# Substitutions in a minibinder against CcmK/EutM

The target is the microcompartment protein CcmK/EutM from Actinomycetes.

Target sequence: MMLARVTGRVWHERAVGNLDQRRLVTLQPVGETTTYVAVDLIDVSAPDLVVVAQDEAAQAAVGGDAAGIDLAVVGLVAGADAVEV

Starting binder sequence: SLYSKYSPEELEEKVKKEAEELEKVGEKYKEELGLELYVDPEAALIYIYFKKKGVSKETVYRFLDEMAPIYEKIVELKKAQ

Structure prediction before any mutation:
Amino acid sequence: MMLARVTGRVWHERAVGNLDQRRLVTLQPVGETTTYVAVDLIDVSAPDLVVVAQDEAAQAAVGGDAAGIDLAVVGLVAGADAVEV
Amino acid sequence: SLYSKYSPEELEEKVKKEAEELEKVGEKYKEELGLELYVDPEAALIYIYFKKKGVSKETVYRFLDEMAPIYEKIVELKKAQ
Repeated sequence: MMLARVTGRVWHERAVGNLDQRRLVTLQPVGETTTYVAVDLIDVSAPDLVVVAQDEAAQAAVGGDAAGIDLAVVGLVAGADAVEV
Repeated sequence: SLYSKYSPEELEEKVKKEAEELEKVGEKYKEELGLELYVDPEAALIYIYFKKKGVSKETVYRFLDEMAPIYEKIVELKKAQ
């Protein structure tokens, strides 16, 4: 598990298999500059601080046809000024 | 269906037990982090509220490191269903 900031949403204008039923967000892990894409299971938005499940845990949390999913938002951290970054 | 070693009722009870263990980790860090933790074991979702300001990233990561193996058990048990 890791902490990350939500930096935006990935927009879908077309139905693409089971991805049309899934929300996708962009994340920046705390202390990193790299942006990643994750499945959003809890309806988060920028600049929320979130808990992210990784690899096999992410695929199991998403369920169904989870092939290729490496990151899933599984928790929300409230109190945006709580964590020193 | 060819099933696991456990019945659906046993898997549900094991998930509930692991969710309780996860909540105990939340209680351990409650004072240090000013933490409120809610676990939805059916959805494998975690909601964290920090009542304190300026908690260190290091302390939060210690808490997450203790949660991670328990959360993975919940996810694995749900996958076995």

All structures and binding effects described here are computed, and however reasonable they look, they have not been measured.

## Step 1: Y71L

Y71L brings a large predicted loss against the starting design, which serves as the first reference. Tyr71, in the binder's second helix, rests against target Met1 and Val74. With leucine the complex cannot be modelled reliably, which suggests that a smaller aliphatic side chain cannot replace the ring.

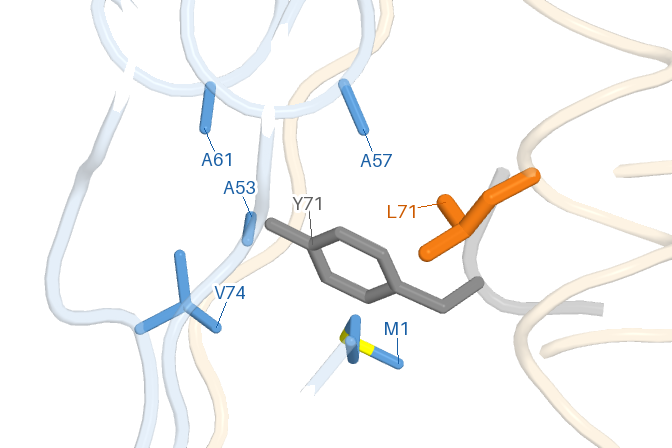
Y71L, with the old side chain in gray, the new one in orange and target Met1, Ala53, Ala57, Ala61 and Val74 in blue. Here and below, any dashes link polar atoms that lie close in one sampled model; only those that persist from model to model count as bonds in the text.

## Step 2: Y49N

With Y49N, predicted affinity increases. Both side chains at this position in the binder's second strand contact target Ala78. Elsewhere, binder Phe50 gains a backbone hydrogen bond with Ala78 and binder Met67 meets target Met1, while binder Leu64 leaves target Val51. The gain may come from closer strand pairing. This variant becomes the reference.

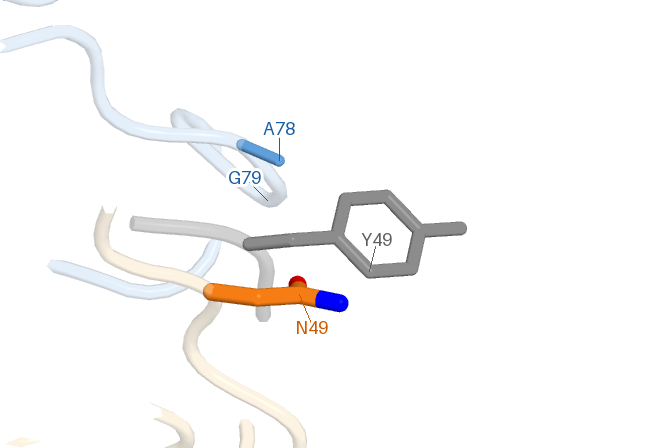
Y49N beside target Ala78 and Gly79.

## Step 3: Y71L

Applied to the new reference, Y71L is expected to reduce affinity sharply. The tyrosine's contacts with target Met1 and Val74 again give way to an uncertain binding mode, so Asn49 apparently does not compensate for removing the ring.

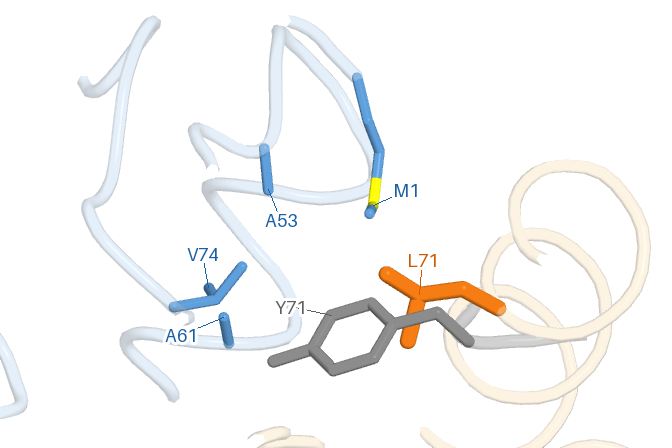
Y71L near target Met1, Ala53, Ala61 and Val74.

## Step 4: L45N and V55A

The variant carrying L45N and V55A is predicted to bind more weakly. In the second strand, Leu45 lies against target Ile42 and Val74, whereas asparagine keeps only Ile42. In the following loop, Val55 contacts target Val83 and forms backbone hydrogen bonds with Ala82 and Glu84, whereas alanine merely grazes Val83. Either substitution could be responsible, and neither is kept.

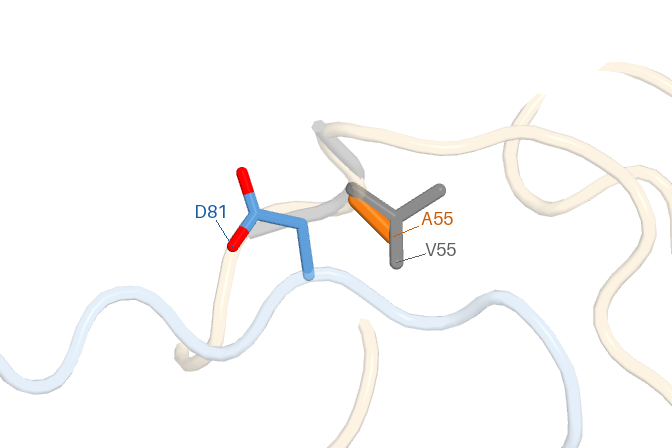
V55A near target Asp81, with the old binder superimposed on the new pose.

## Step 5: L45A and K52R

Together, L45A and K52R give a predicted gain. Alanine only brushes target Ile42 and Val74, which leucine covered, and binder loop residue 52 stays at the fringe of target Ala82 as either lysine or arginine. Binder Phe50 also loses its backbone hydrogen bond with target Ala78. These contacts do not explain the gain, and neither substitution can be credited alone. Both enter the reference.

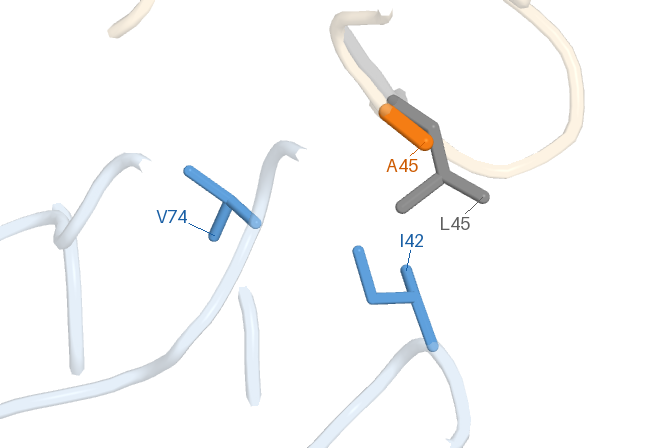
L45A next to target Ile42 and Val74.

## Step 6: F50W

F50W is expected to enhance affinity greatly. Phe50, in the second strand, sits against target Val77 and Val83. Tryptophan keeps both, extends to Leu3 and restores the backbone hydrogen bond with Ala78. Its larger ring probably fills this hydrophobic patch more completely.

That seems to outweigh the loss of binder Val55's packing with target Val83, binder Lys57's hydrogen bond to the target Val30 backbone and binder Tyr61's contact with target Met2. Trp50 joins the reference.

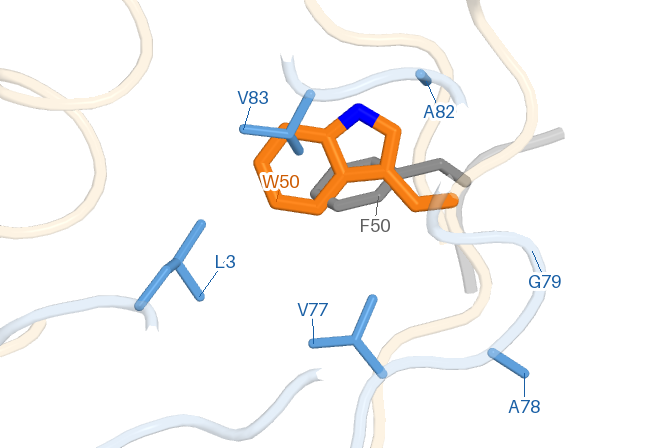
F50W among target Leu3, Val77, Ala78, Gly79, Ala82 and Val83.

## Step 7: N49F and K53R

Combining N49F and K53R leaves predicted affinity about level. Phenylalanine leans on target Ala78, which Asn49 only skims in the current reference, and binder loop residue 53 keeps its contact with target Ala82. An aromatic ring at 49 thus appears tolerable in this setting, but the reference stays as it is.

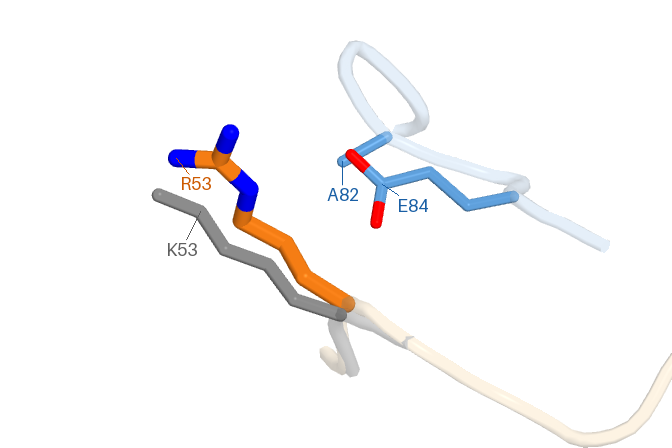
K53R near target Ala82 and Glu84.

## Step 8: I46L and K53W

A large predicted loss follows I46L and K53W. Strand residue 46 keeps its backbone hydrogen bonds with target Val74 and Leu76, and leucine adds contact with Met1. At 53, tryptophan trades the lysine's contact with target Ala82 for Asp81 and Val85. The new contacts bring no net benefit, and the loss cannot be assigned to one substitution. Both are dropped.

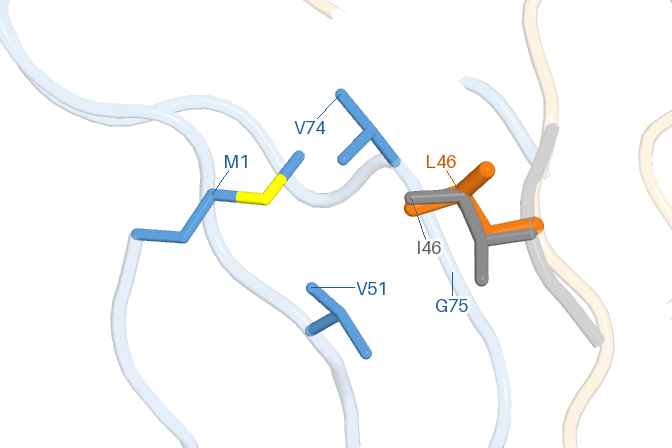
I46L with target Met1, Val51, Val74 and Gly75.

## Step 9: Y71A

Predicted affinity decreases steeply with Y71A. In the reference, Tyr71 spans target Met1, Ala53 and Val74. A methyl group is probably far too small to cover that surface, and the variant yields no dependable model of the complex.

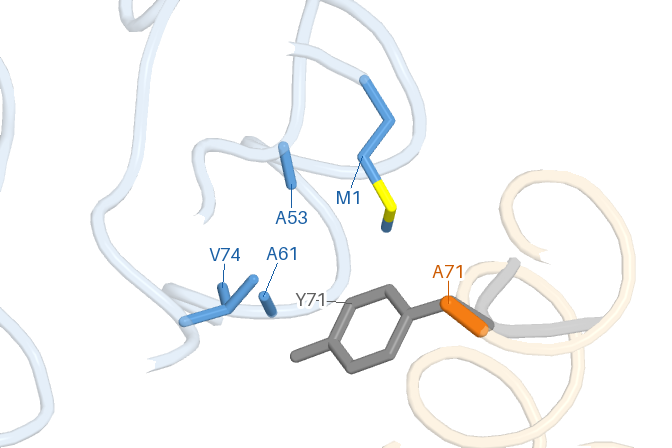
Y71A by target Met1, Ala53, Ala61 and Val74, with the variant overlaid on the earlier design's pose.

## Step 10: W50R

The W50R variant is predicted to bind much more weakly. Arginine retains target Val77 and the backbone hydrogen bond with Ala78, and adds a hydrogen bond to the Ala82 backbone, but it gives up Leu3 and Val83. Binder Lys53 also leaves target Ala82, while binder Ala68 reaches target Met1. A flexible, charged side chain seems a poor replacement for a broad ring on this nonpolar patch.

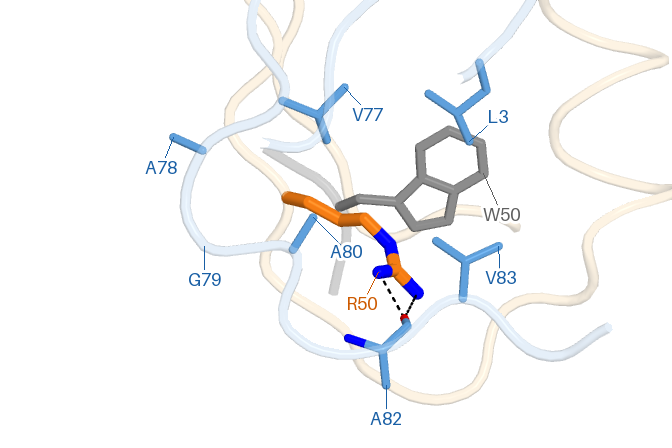
W50R among target Leu3, Val77, Ala78, Gly79, Ala80, Ala82 and Val83.

## Step 11: Y47H

Y47H produces a large predicted loss. Tyr47, in the second strand, lies across target Leu76, which the smaller, more polar histidine hardly reaches. Binder Ile46 picks up contact with target Met1, but that apparently does not make up for uncovering the leucine.

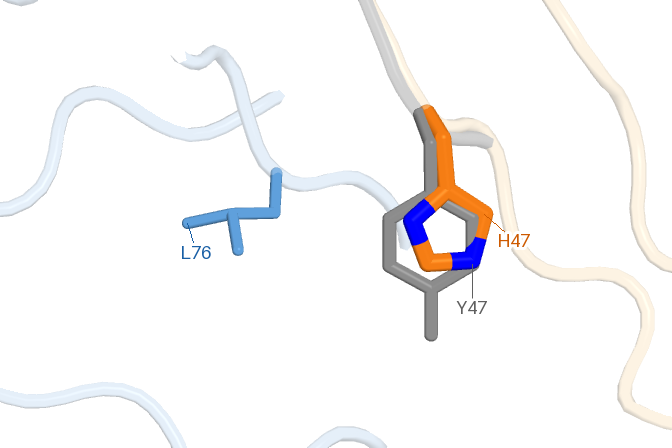
Y47H against target Leu76.

## Step 12: K53Q

K53Q makes little difference to predicted affinity. The lysine's contact with target Ala82 fades to a light touch on Asp81 and Ala82. Neither that packing nor the positive charge seems important at this loop position, and the reference retains lysine.

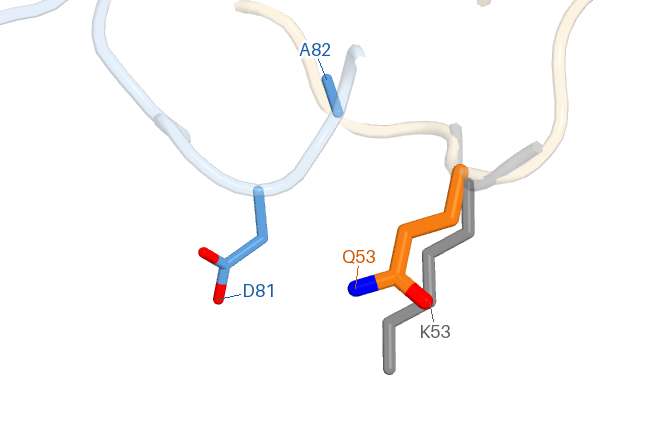
K53Q beside target Asp81 and Ala82.

## Step 13: M67Y

M67Y is expected to reduce affinity substantially. This second-helix position contacts target Met1 with either side chain, but the surroundings shift. Binder Trp50, Leu64 and Val75 lose target Leu3, Met2 and Ala61, respectively. Binder Val60 and Tyr61 gain target Leu3 and Met2, and binder Lys57 regains its hydrogen bond to the target Val30 backbone. The rigid ring may reseat the helix at the expense of more valuable packing.

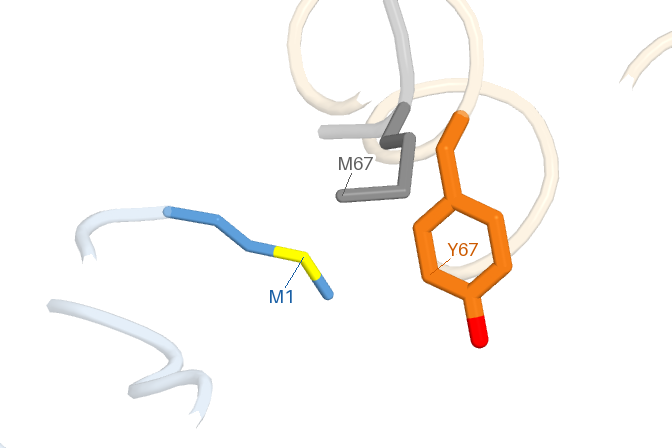
M67Y next to target Met1.

## Step 14: Y71Q

For Y71Q, the predicted loss is large. Glutamine still reaches target Met1 but lets go of Ala53 and Val74. Taken with the leucine and alanine variants, this suggests that the site needs the breadth of an aromatic ring, with neither hydrophobicity nor reach sufficient alone.

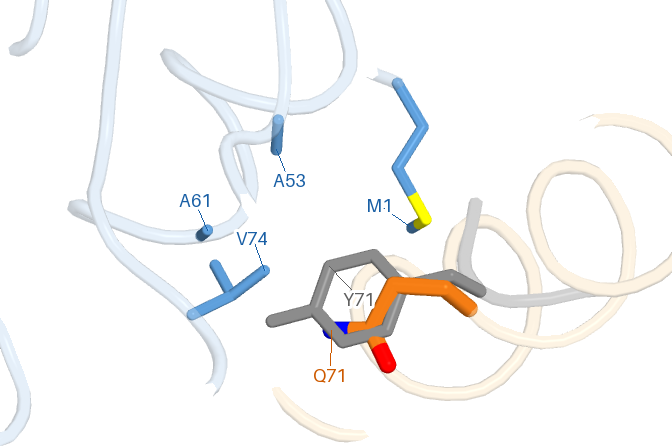
Y71Q facing target Met1, Ala53, Ala61 and Val74.

## Step 15: K53R

On its own, K53R leaves predicted affinity essentially unchanged. Arginine loses the lysine's contact with target Ala82 and only grazes Asp81. Like the glutamine result, this points to a permissive position, and it implies that N49F was roughly neutral in step 7. The reference is unaltered.

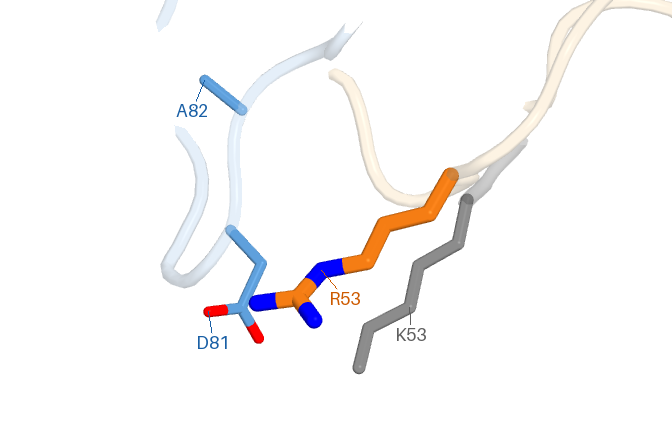
K53R alongside target Asp81 and Ala82.

## Step 16: I46M

Under I46M, predicted affinity decreases. The backbone hydrogen bonds with target Val74 and Leu76 persist, and methionine adds packing with Met1 and Val74, but binder Trp50 loses target Leu3. Isoleucine's β-branched side chain, which favors strands, may hold this segment in a better position. That would also fit the loss in step 8, although leucine was not tested alone.

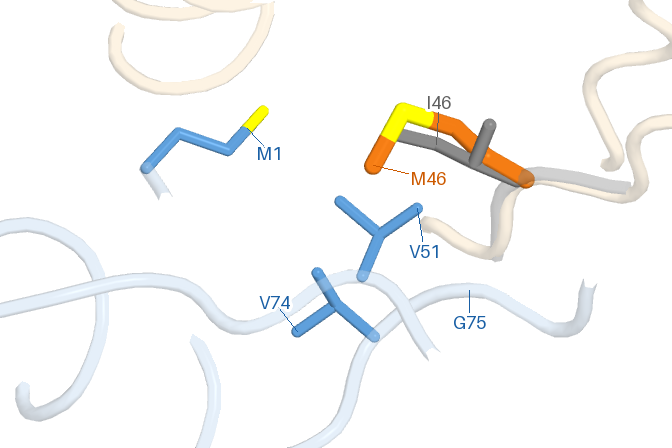
I46M near target Met1, Val51, Val74 and Gly75.

## Step 17: L64I

With L64I, the binder is predicted to bind far more weakly. Leu64, in the second helix, contacts target Met2 and Leu3, while isoleucine contacts Met1 and Leu3. The two side chains are equal in size, so shape is the likely cause: branching next to the backbone suits a helix less well and may spoil the fit against Met2.

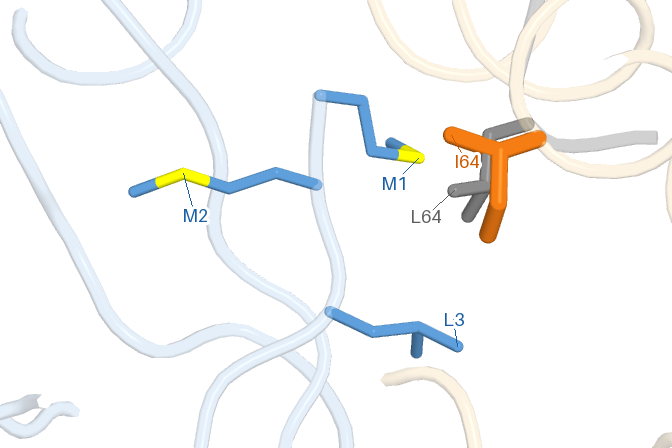
L64I with target Met1, Met2 and Leu3.

## Step 18: E76Y

Predicted affinity holds roughly steady with E76Y. Glu76, in the second helix, scarcely meets target Ala60, and tyrosine settles against it. This extra contact seems too peripheral to matter, and the substitution is not kept.

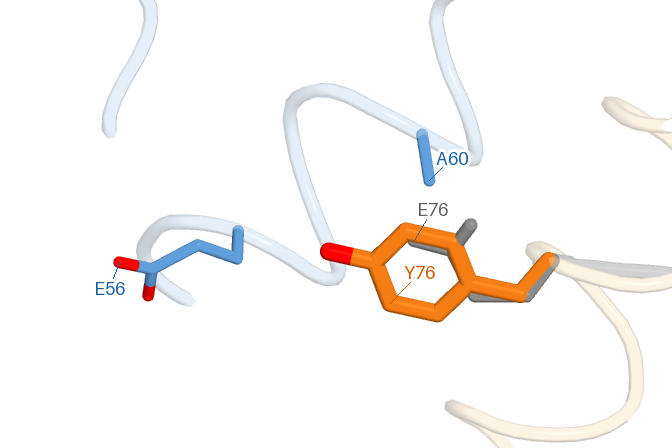
E76Y near target Glu56 and Ala60.

## The resulting design

The best design is the reference from step 6, carrying L45A, Y49N, F50W and K52R. Its interface is modelled with confidence, and it is predicted to bind much more tightly than the starting design.

Final binder sequence: SLYSKYSPEELEEKVKKEAEELEKVGEKYKEELGLELYVDPEAAAIYINWKRKGVSKETVYRFLDEMAPIYEKIVELKKAQ

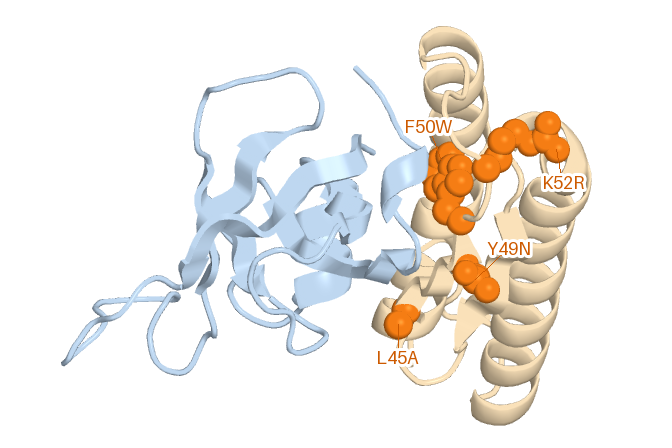
The whole final complex, with the target in pale blue, the binder in pale orange and side chains that differ from the start as orange spheres.

## What this target wants from a binder

The predictions favor a binder strand paired with the target's Val74 to Ala78 segment, through backbone hydrogen bonds from binder Ile46, Ile48 and Trp50. Along that strand they favor isoleucine at 46, tyrosine at 47 over target Leu76, and tryptophan at 50 across target Leu3, Val77 and Val83.

On the binder's second helix, the preferred side chains are leucine at 64 against target Met2 and Leu3, flexible methionine at 67 against Met1, and tyrosine at 71 across Met1, Ala53 and Val74. Binder Glu72 and Val75 extend the interface to target Ala57, Ala60 and Ala61, though neither was varied.

Binder positions 49, 53 and 76 appear more forgiving, and alanine at 45 is favored only as tested, together with Arg52. The predictions argue against shrinking the rings at 47 and 71, putting arginine at 50, or reshaping the hydrophobic side chains at 46, 64 and 67. Added contacts alone are a poor guide, especially when they come at the cost of Trp50's reach to target Leu3.